# Fitting an antibody to a Streptomyces IclR-ED domain

An arginine sits at the heart of this site, in a threonine-rich loop that leads into a helix. It belongs to the target, an IclR-ED domain-containing protein from an unclassified Streptomyces. The binder is an antibody Fv whose heavy chain (HC) and light chain (LC) are each numbered sequentially.

Target: MSIPVGSRFPAYATAMGRVLLSGLDEDAFRAYLERVDLQPLTGHTVRDIEQLRAIITAAREERHCVADRELNQSLRAVAVPVHDRSGVPIAAADIAAGTGTRTLDELRAMVPHLRQCATGIETDLRLVSGP

Starting binder: VH: QVQLQQSGAELVRPGTSVKISCKASGYTFTDHIMGWVKQRPGHGLEWIGDIEPSDGETNYNEKFKGKATLTADTSSSTAYMQLSSLTSEDSAVYFCATRSMGLKYWGQGTTLTVSS VL: DIQMTQSSSSFSVSLGDRTTITCKASEDVGIFLAWFQQKPGNAPRLLISGITKLQTGVPSRFSGSGSGKDYTLSITSLQTEDVATYYCQQYNKSPFTFGGGTKLEIK

Predicted structure:
């Protein structure tokens, strides 16, 4: 799994990005944390490297992640991993919604649906990719 | 123990304004959205709007824009709804309720009577 | 706006019977469907959220089901304390709208 080269996507501030970061091996994750500049995009954006490490570590264990107004003041999201054959996250499926529409708990309630979607994608990838 | 304690009943004249309070306890006030609901006899329940106490952002039912103004004071853990330009159609019971997965914890209701 | 229709405004039901209350949405509301119970003089009480999730302290004789546009609250073995008005609510799309209510009465 890799973060797209040339992306202006602030992975540390998005649910999808955090799920993808959870798939990095220890060396790549450490290198990311050493080089990332945690720009405060909103008053809710994570500002502490150790807090970000904890968030991504929890995302790996829980197999989902949320982001609450961290990229944009009006935006919430939840994401789940899509794994390759070896069990490594290679993509993420997500739902993003406006804060006027969804609470964080309502987005967390979508995780079983997102996991079903992700499982379908994983199955399709195995059929296309073969052994 | 989550509790939402609303201000008492109001009897007011048409054309005036009223401010209903909803004091929260038993949870971290900024963790949950506060919603407001109107109930008139024979008209059921109407969602008025929500407020995010952490940043003051609001989402209104278009029907109540210009009628209701939602605010929150994090230092006192109190949400407010101001109703303006009151008419007899505003006579109702008004509830505050926390929103997380649905409207979970409700205040006791505040009866508003608009009478000439 | 998403319209929530409860076609029956009232039922008379015998104690111990099963009853169902239906709610029809004008469009699919996903999982964002709730049921409330309200007794005279009281605030509504959340019974079920997410179509099927029974709230803590709500008796297991209550259950919710449905998908798409059609949703059902079921009460098995009706008790005297279940006499109330029941409302559905969609919270998928603003404005979050309620059904008109269904009042249960004892025969």
């Amino acid at each position: 799994m890799s973060i797209p080269v040339g992306s202006r996507f602030p992975a540390y501030a998005t649910a999808m990005g955090r799920v993808l970061l959870s798939g990095l091996d220890e060396d790549a994750f450490r290198a990311y944390l050493e080089r990332v500049d945690l720009q405060p995009l909103t008053g809710h954006t994570v500002r502490d490297i150790e807090q970000l490490r904890a968030i991504i570590t929890a995302a790996r264990e829980e197999r989902h992640c949320v982001a609450d107004r961290e990229l944009n003041q009006s935006l919430r999201a939840v994401a789940v991993p899509v794994h390759d054959r070896s069990g490594v996250p290679i993509a993420a499926a997500d739902i993003a919604a406006g804060t006027g529409t969804r609470t964080l708990d309502e987005l967390r309630a979508m995780v079983p649906h997102l996991r079903q979607c992700a499982t379908g994608i994983e199955t399709d990838l195995r059929l296309v990719s073969g052994p | 123990q989550v509790q939402l304690q609303q201000s008492g009943a109001e009897l007011v004249r048409p054309g005036t304004s009223v401010k209903i309070s909803c004091k929260a306890s038993g949870y971290t006030f900024t963790d949950h959205i506060m919603g407001w609901v109107k109930q008139r006899p024979g008209h059921g329940l109407e969602w008025i709007g929500d407020i995010e106490p952490s940043d003051g952002e609001t989402n209104y039912n278009e029907k109540f824009k210009g009628k209701a103004t939602l605010t929150a004071d994090t230092s006192s853990s109190t949400a407010y709804m101001q109703l303006s330009s009151l008419t007899s159609e505003d006579s109702a019971v008004y509830f505050c309720a926390t929103r997380s997965m649905g409207l979970k914890y409700w205040g006791q209701g505040t009866t508003l009577t608009v009478s000439s | 706006d998403i319209q929530m229709t409860q076609s029956s405004s009232s039922f008379s039901v015998s104690l111990g019977d099963r009853t169902t209350i239906t709610c029809k949405a004008s469009e699919d509301v996903g999982i964002f469907l709730a049921w409330f119970q309200q007794k005279p003089g009281n605030a509504p009480r959340l019974l079920i959220s997410g179509i099927t999730k029974l709230q803590t302290g709500v008796p297991s004789r209550f259950s919710g089901s449905g998908s798409g546009k059609d949703y059902t609250l079921s009460i098995t073995s009706l008790q005297t304390e279940d006499v109330a008005t029941y409302y559905c609510q969609q919270y998928n799309k603003s404005p979050f709208t309620f059904g008109g209510g269904t009042k249960l009465e004892i025969k």

The structures are model-generated, and their binding effects are predicted rather than measured.

## The target loop and the start of the helix

Problem: The claim is that HC N59M is predicted to bind better than the starting design. Agree or disagree?

Solution: Disagree; it is predicted to bind worse. In CDR-H2, HC N59 hydrogen-bonds to the backbone of target G100. Methionine still rests against that glycine but loses the bond, which probably explains the drop.

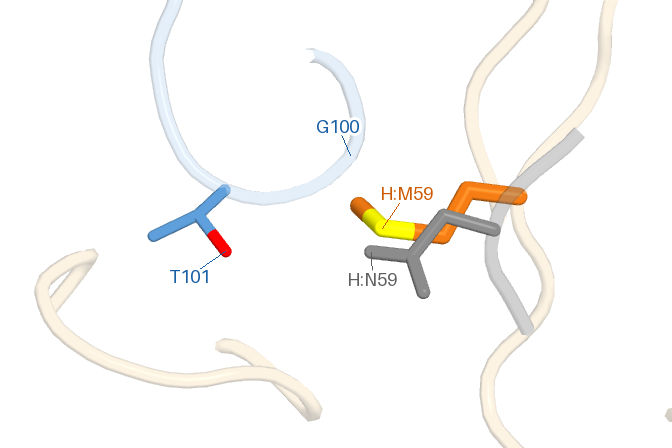
HC N59M beside target G100 and T101, with the old side chain gray, the new one orange and the target blue. Dashes in these pictures mark polar contacts in a single prediction; the description keeps to bonds found in a majority of the models.

Problem: Is LC F32D expected to bind less well than the running best?

Solution: Yes, far weaker binding is predicted. The CDR-L1 phenylalanine lies against target R102, E106 and M110, whereas the variant cannot be placed reliably. Aspartate likely gives up that broad contact while bringing a negative charge near target E106.

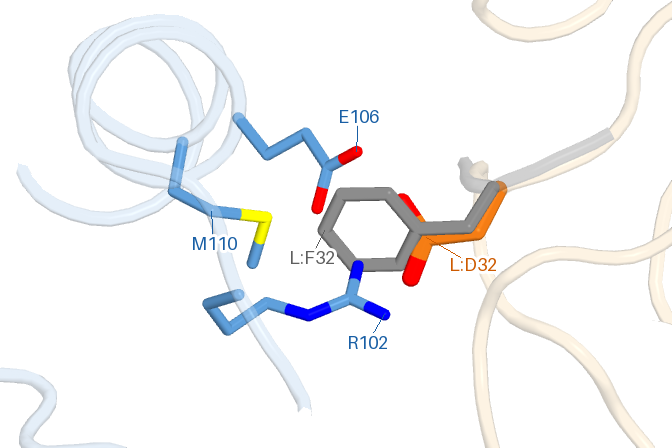
LC F32D laid onto the earlier pose, with target R102, E106 and M110.

Problem: Does HC D55N+S100N+G102D with LC N92Y enhance modelled binding?

Solution: No, it greatly reduces predicted binding. Originally, HC D55 forms a salt bridge with target R69, while HC S100 and LC N92 bond through their backbones to target T103 and R102, respectively. The variant has no dependable pose. Removing the bridging charge or adding an acid near target E106 could hurt, but no swap is isolated.

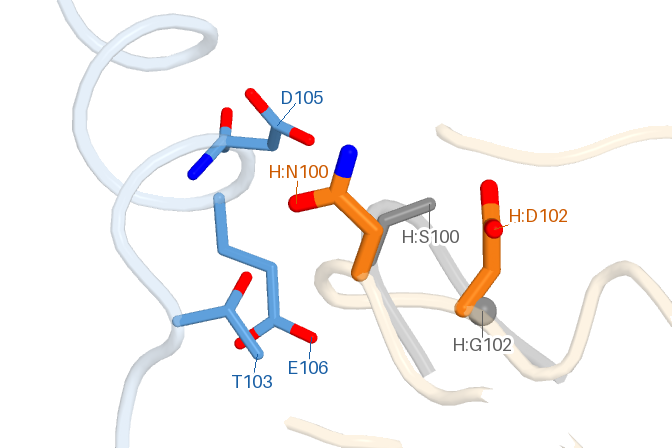
HC S100N+G102D laid onto the earlier pose, with target T103, D105 and E106.

Problem: Would you kindly say whether LC Y91F is expected to bind more tightly or more loosely than the running best?

Solution: More tightly, by prediction, and it becomes the running best. This CDR-L3 position keeps its backbone hydrogen bond to target R102 and its contact with target E106. Elsewhere, HC M101 loses touch with target D105. The contacts do not explain why removing the hydroxyl helps.

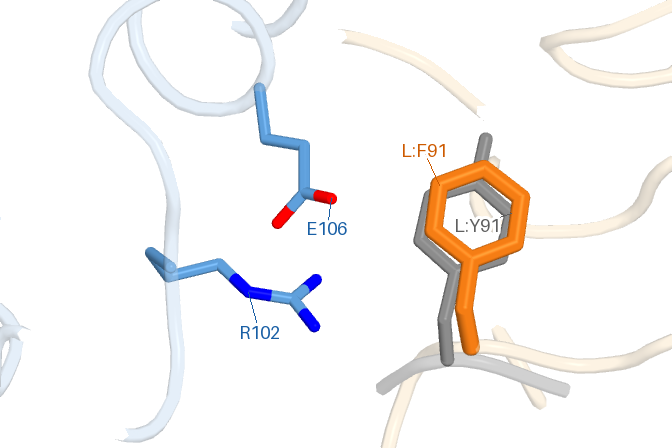
LC Y91F with target R102 and E106.

## The arginine patch and the helix face

Problem: My budget covers only variants that improve predicted binding. Does HC I33E+E52I with LC V29L+G30F qualify?

Solution: It qualifies; predicted binding goes up, and all four swaps carry forward. In CDR-H1, HC E33 keeps isoleucine's contact with target T103 and adds a salt bridge to target R76. HC position 52 gives up its bridges to target R69 and R76 and rests on target T99 instead.

In CDR-L1, LC F30 reaches target M110 and H113, where glycine made no lasting contact, while LC position 29 stays off the interface. The relocated acid and the new aromatic surface are both plausible contributors, but their shares cannot be separated.

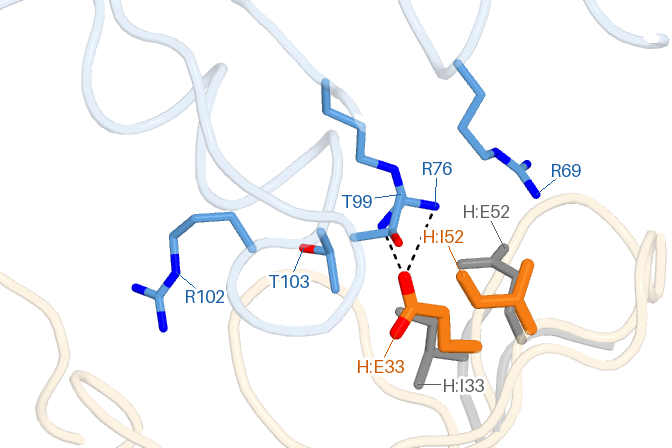
HC I33E+E52I with target R69, R76, T99 and T103.

Problem: Is it true that HC E57L with LC F32Y would leave computed binding unaffected?

Solution: No, binding is expected to drop. Leucine cannot make the hydrogen bond from HC E57 to target T99. LC Y32 keeps the ring's contacts and adds a bond to the backbone of target E106. Nearby, LC I31 gains target M110, but LC F30 loses both target M110 and H113. Either swap could be responsible, and a new hydrogen bond evidently guarantees no net gain.

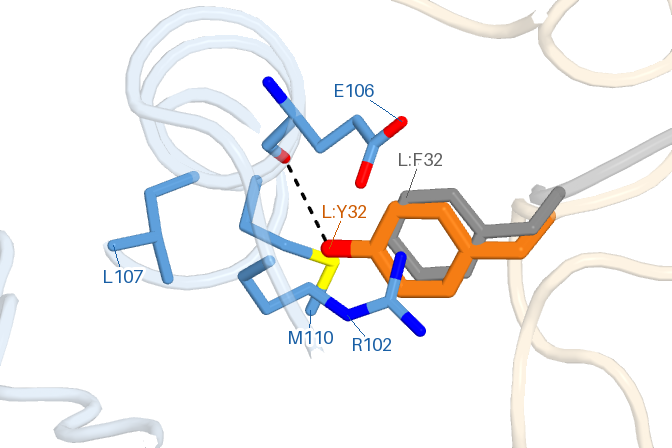
LC F32Y with target R102, E106, L107 and M110.

Problem: The claim is that LC I31Q is predicted to bind better than the running best. Agree or disagree?

Solution: Disagree; modelled binding is worse. Both side chains touch target A109, and glutamine adds a hydrogen bond to its backbone. This nonpolar stretch of helix may suit isoleucine better than a flexible amide that must shed water.

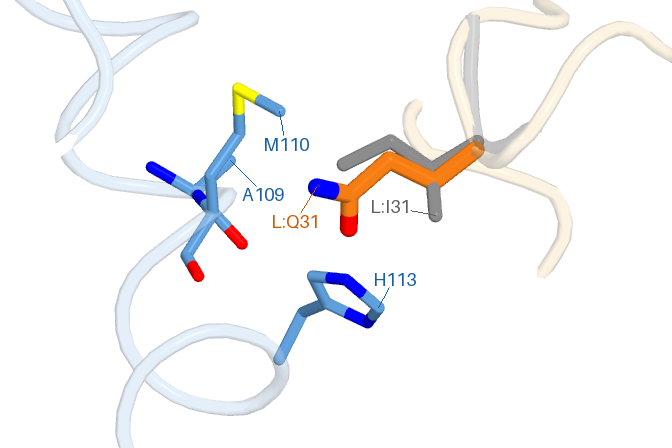
LC I31Q with target A109, M110 and H113.

Problem: Would HC S54G with LC F96H be expected to bind less well than the running best?

Solution: No, better binding is predicted, and both swaps join the running best. Glycine loses serine's hydrogen bond to target R69. LC F96 only grazes target T101 and R102, and histidine makes no consistent contact. Meanwhile, HC E57 gains packing against target T99 and a bond to the backbone of target G100, where HC N59 loses its packing. Glycine may let CDR-H2 settle differently, though neither swap is tested alone.

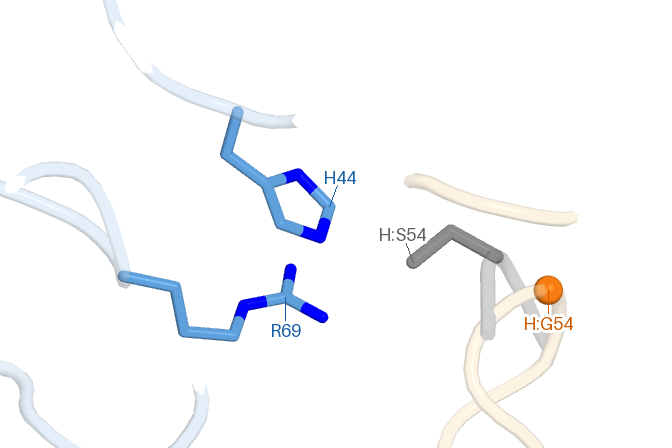
HC S54G with target H44 and R69.

Problem: Does HC E33W enhance predicted binding?

Solution: No, it sharply reduces computed binding. Tryptophan touches target G100 and T103 but forfeits the salt bridge to target R76. Hydrogen bonds from HC D55 to target H44 and from HC E57 to target T99 also disappear. With HC position 52 now isoleucine, target R76 probably depends on this acid, and the bulky ring may also disturb CDR-H2.

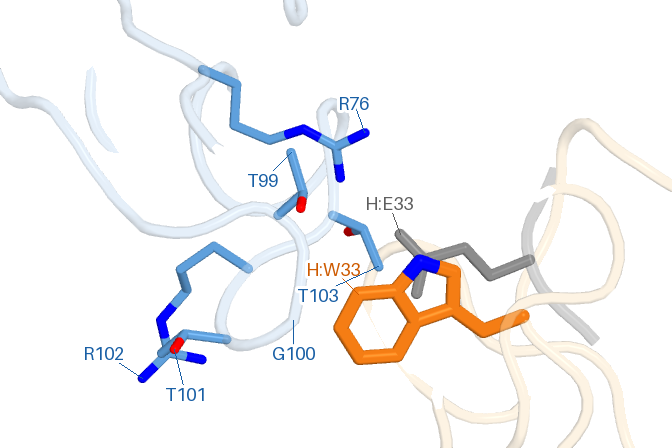
HC E33W with target R76 and the loop from T99 to T103.

## CDR-H3 and its neighbours along the target loop

Problem: Could you please tell me whether HC R99N with LC F91S is expected to bind more tightly or more loosely than the running best?

Solution: Much more loosely, by prediction. HC R99 forms a salt bridge with target E106, bonds to the backbone of target T101 and lies against target T103. LC F91 also touches target E106. The variant's placement is uncertain, but both replacements are shorter and probably leave that glutamate poorly partnered.

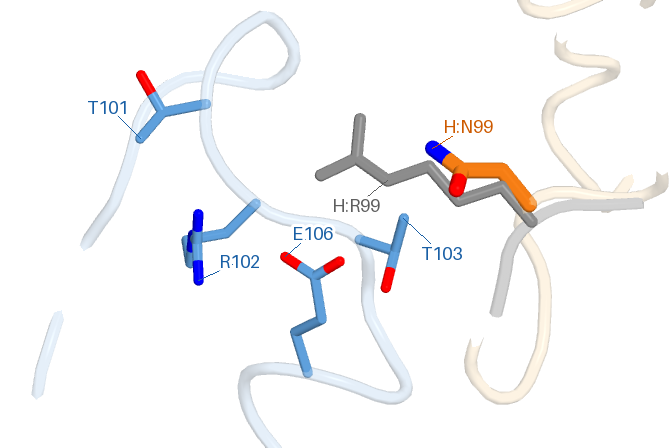
HC R99N laid onto the earlier pose, with target T101, R102, T103 and E106.

Problem: I can fund only variants that improve modelled binding. Does HC R99D qualify?

Solution: It doesn't; predicted binding falls steeply, and no reliable pose emerges. HC R99 sits near the like-charged target R102, so an acid might look attractive. However, aspartate cannot replace the bridge to target E106 and may repel it, which apparently outweighs any relief.

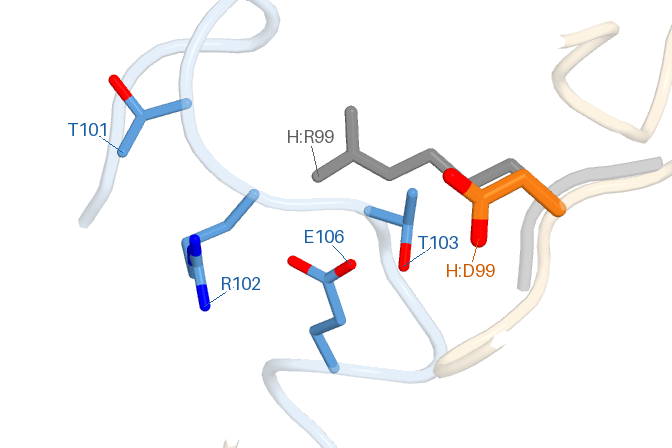
HC R99D laid onto the earlier pose, with target T101, R102, T103 and E106.

Problem: Is it true that HC D55N+E57Y+R99W with LC I31V would leave predicted binding unaffected?

Solution: No, modelled binding drops greatly, and the antibody docks differently. HC position 99 leaves its old partners for target Q73 and S74, HC positions 55 and 57 move to the region around target G43, and LC position 31 trades the helix for target I3. Losing the charges that pair with target R69 and E106 plausibly releases the original pose.

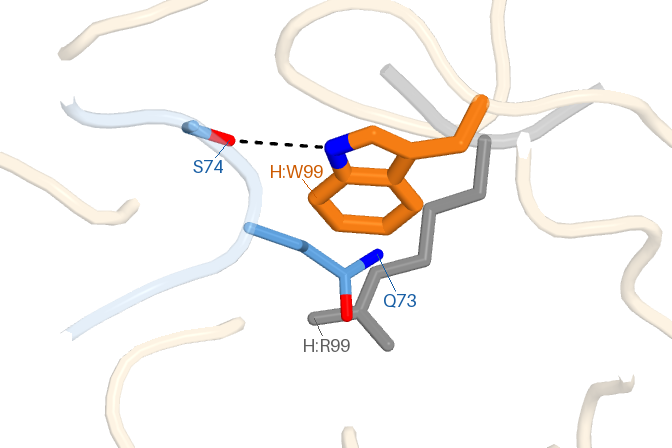
HC R99W with target Q73 and S74, the old binder laid onto the new pose.

Problem: The claim is that HC E57K is expected to bind better than the running best. Agree or disagree?

Solution: Disagree; it is predicted to be about equal, so glutamate stays. Lysine keeps the hydrogen bond to target T99 but loses the packing there and the bond to target G100. Hydrogen bonding seems to matter more here than the sign of the charge.

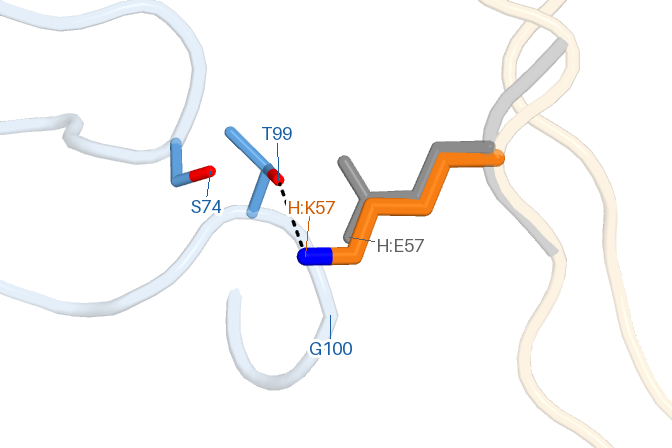
HC E57K with target S74, T99 and G100.

Problem: Is HC I52Y+D55P+S100G with LC F32Y expected to bind less well than the running best?

Solution: Yes, much weaker binding is predicted. Proline cannot reproduce the links from HC D55 to target H44, R69 and Q73, and glycine may loosen CDR-H3 beside target T103. Without a trustworthy pose, the effects of these swaps and the two tyrosines remain unresolved.

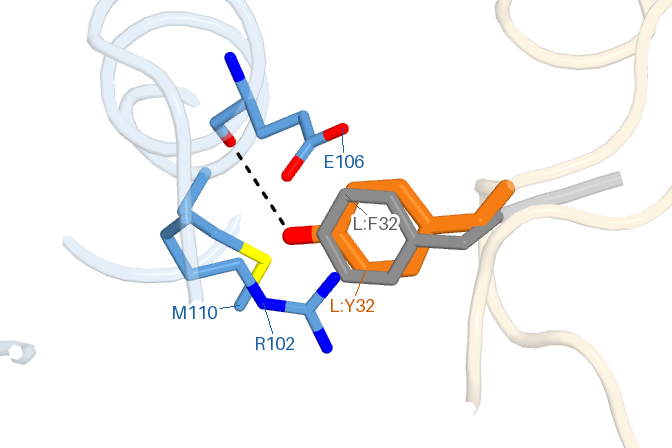
LC F32Y with target R102, E106 and M110.

## The whole interface

The overall best carries HC I33E+E52I+S54G and LC V29L+G30F+Y91F+F96H, and is predicted to bind far better than the start.

Final binder: VH: QVQLQQSGAELVRPGTSVKISCKASGYTFTDHEMGWVKQRPGHGLEWIGDIIPGDGETNYNEKFKGKATLTADTSSSTAYMQLSSLTSEDSAVYFCATRSMGLKYWGQGTTLTVSS VL: DIQMTQSSSSFSVSLGDRTTITCKASEDLFIFLAWFQQKPGNAPRLLISGITKLQTGVPSRFSGSGSGKDYTLSITSLQTEDVATYYCQQFNKSPHTFGGGTKLEIK

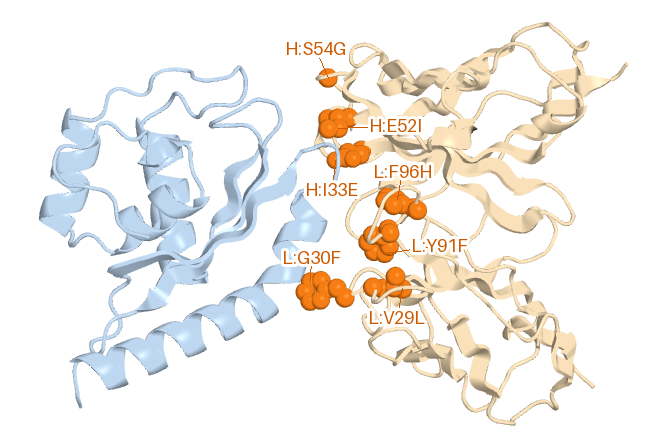
The final complex, with the target pale blue, the binder pale orange and the changed side chains as orange spheres.

The predictions favor matched charges: arginine at HC 99 for target E106, and acids at HC 33 and 55 for target R76 and R69. Along the target loop, they favor hydrogen-bonding side chains at HC 57 and 59, alongside backbone bonds from HC 100, LC 91 and LC 92. Against the helix, the favored design is nonpolar, with phenylalanines at LC 30, 32 and 91, isoleucine at LC 31 and methionine at HC 101.

They argue against acids facing target E106, bulky rings in place of the salt-bridging residues, and giving up nonpolar character on the helix face for an extra hydrogen bond.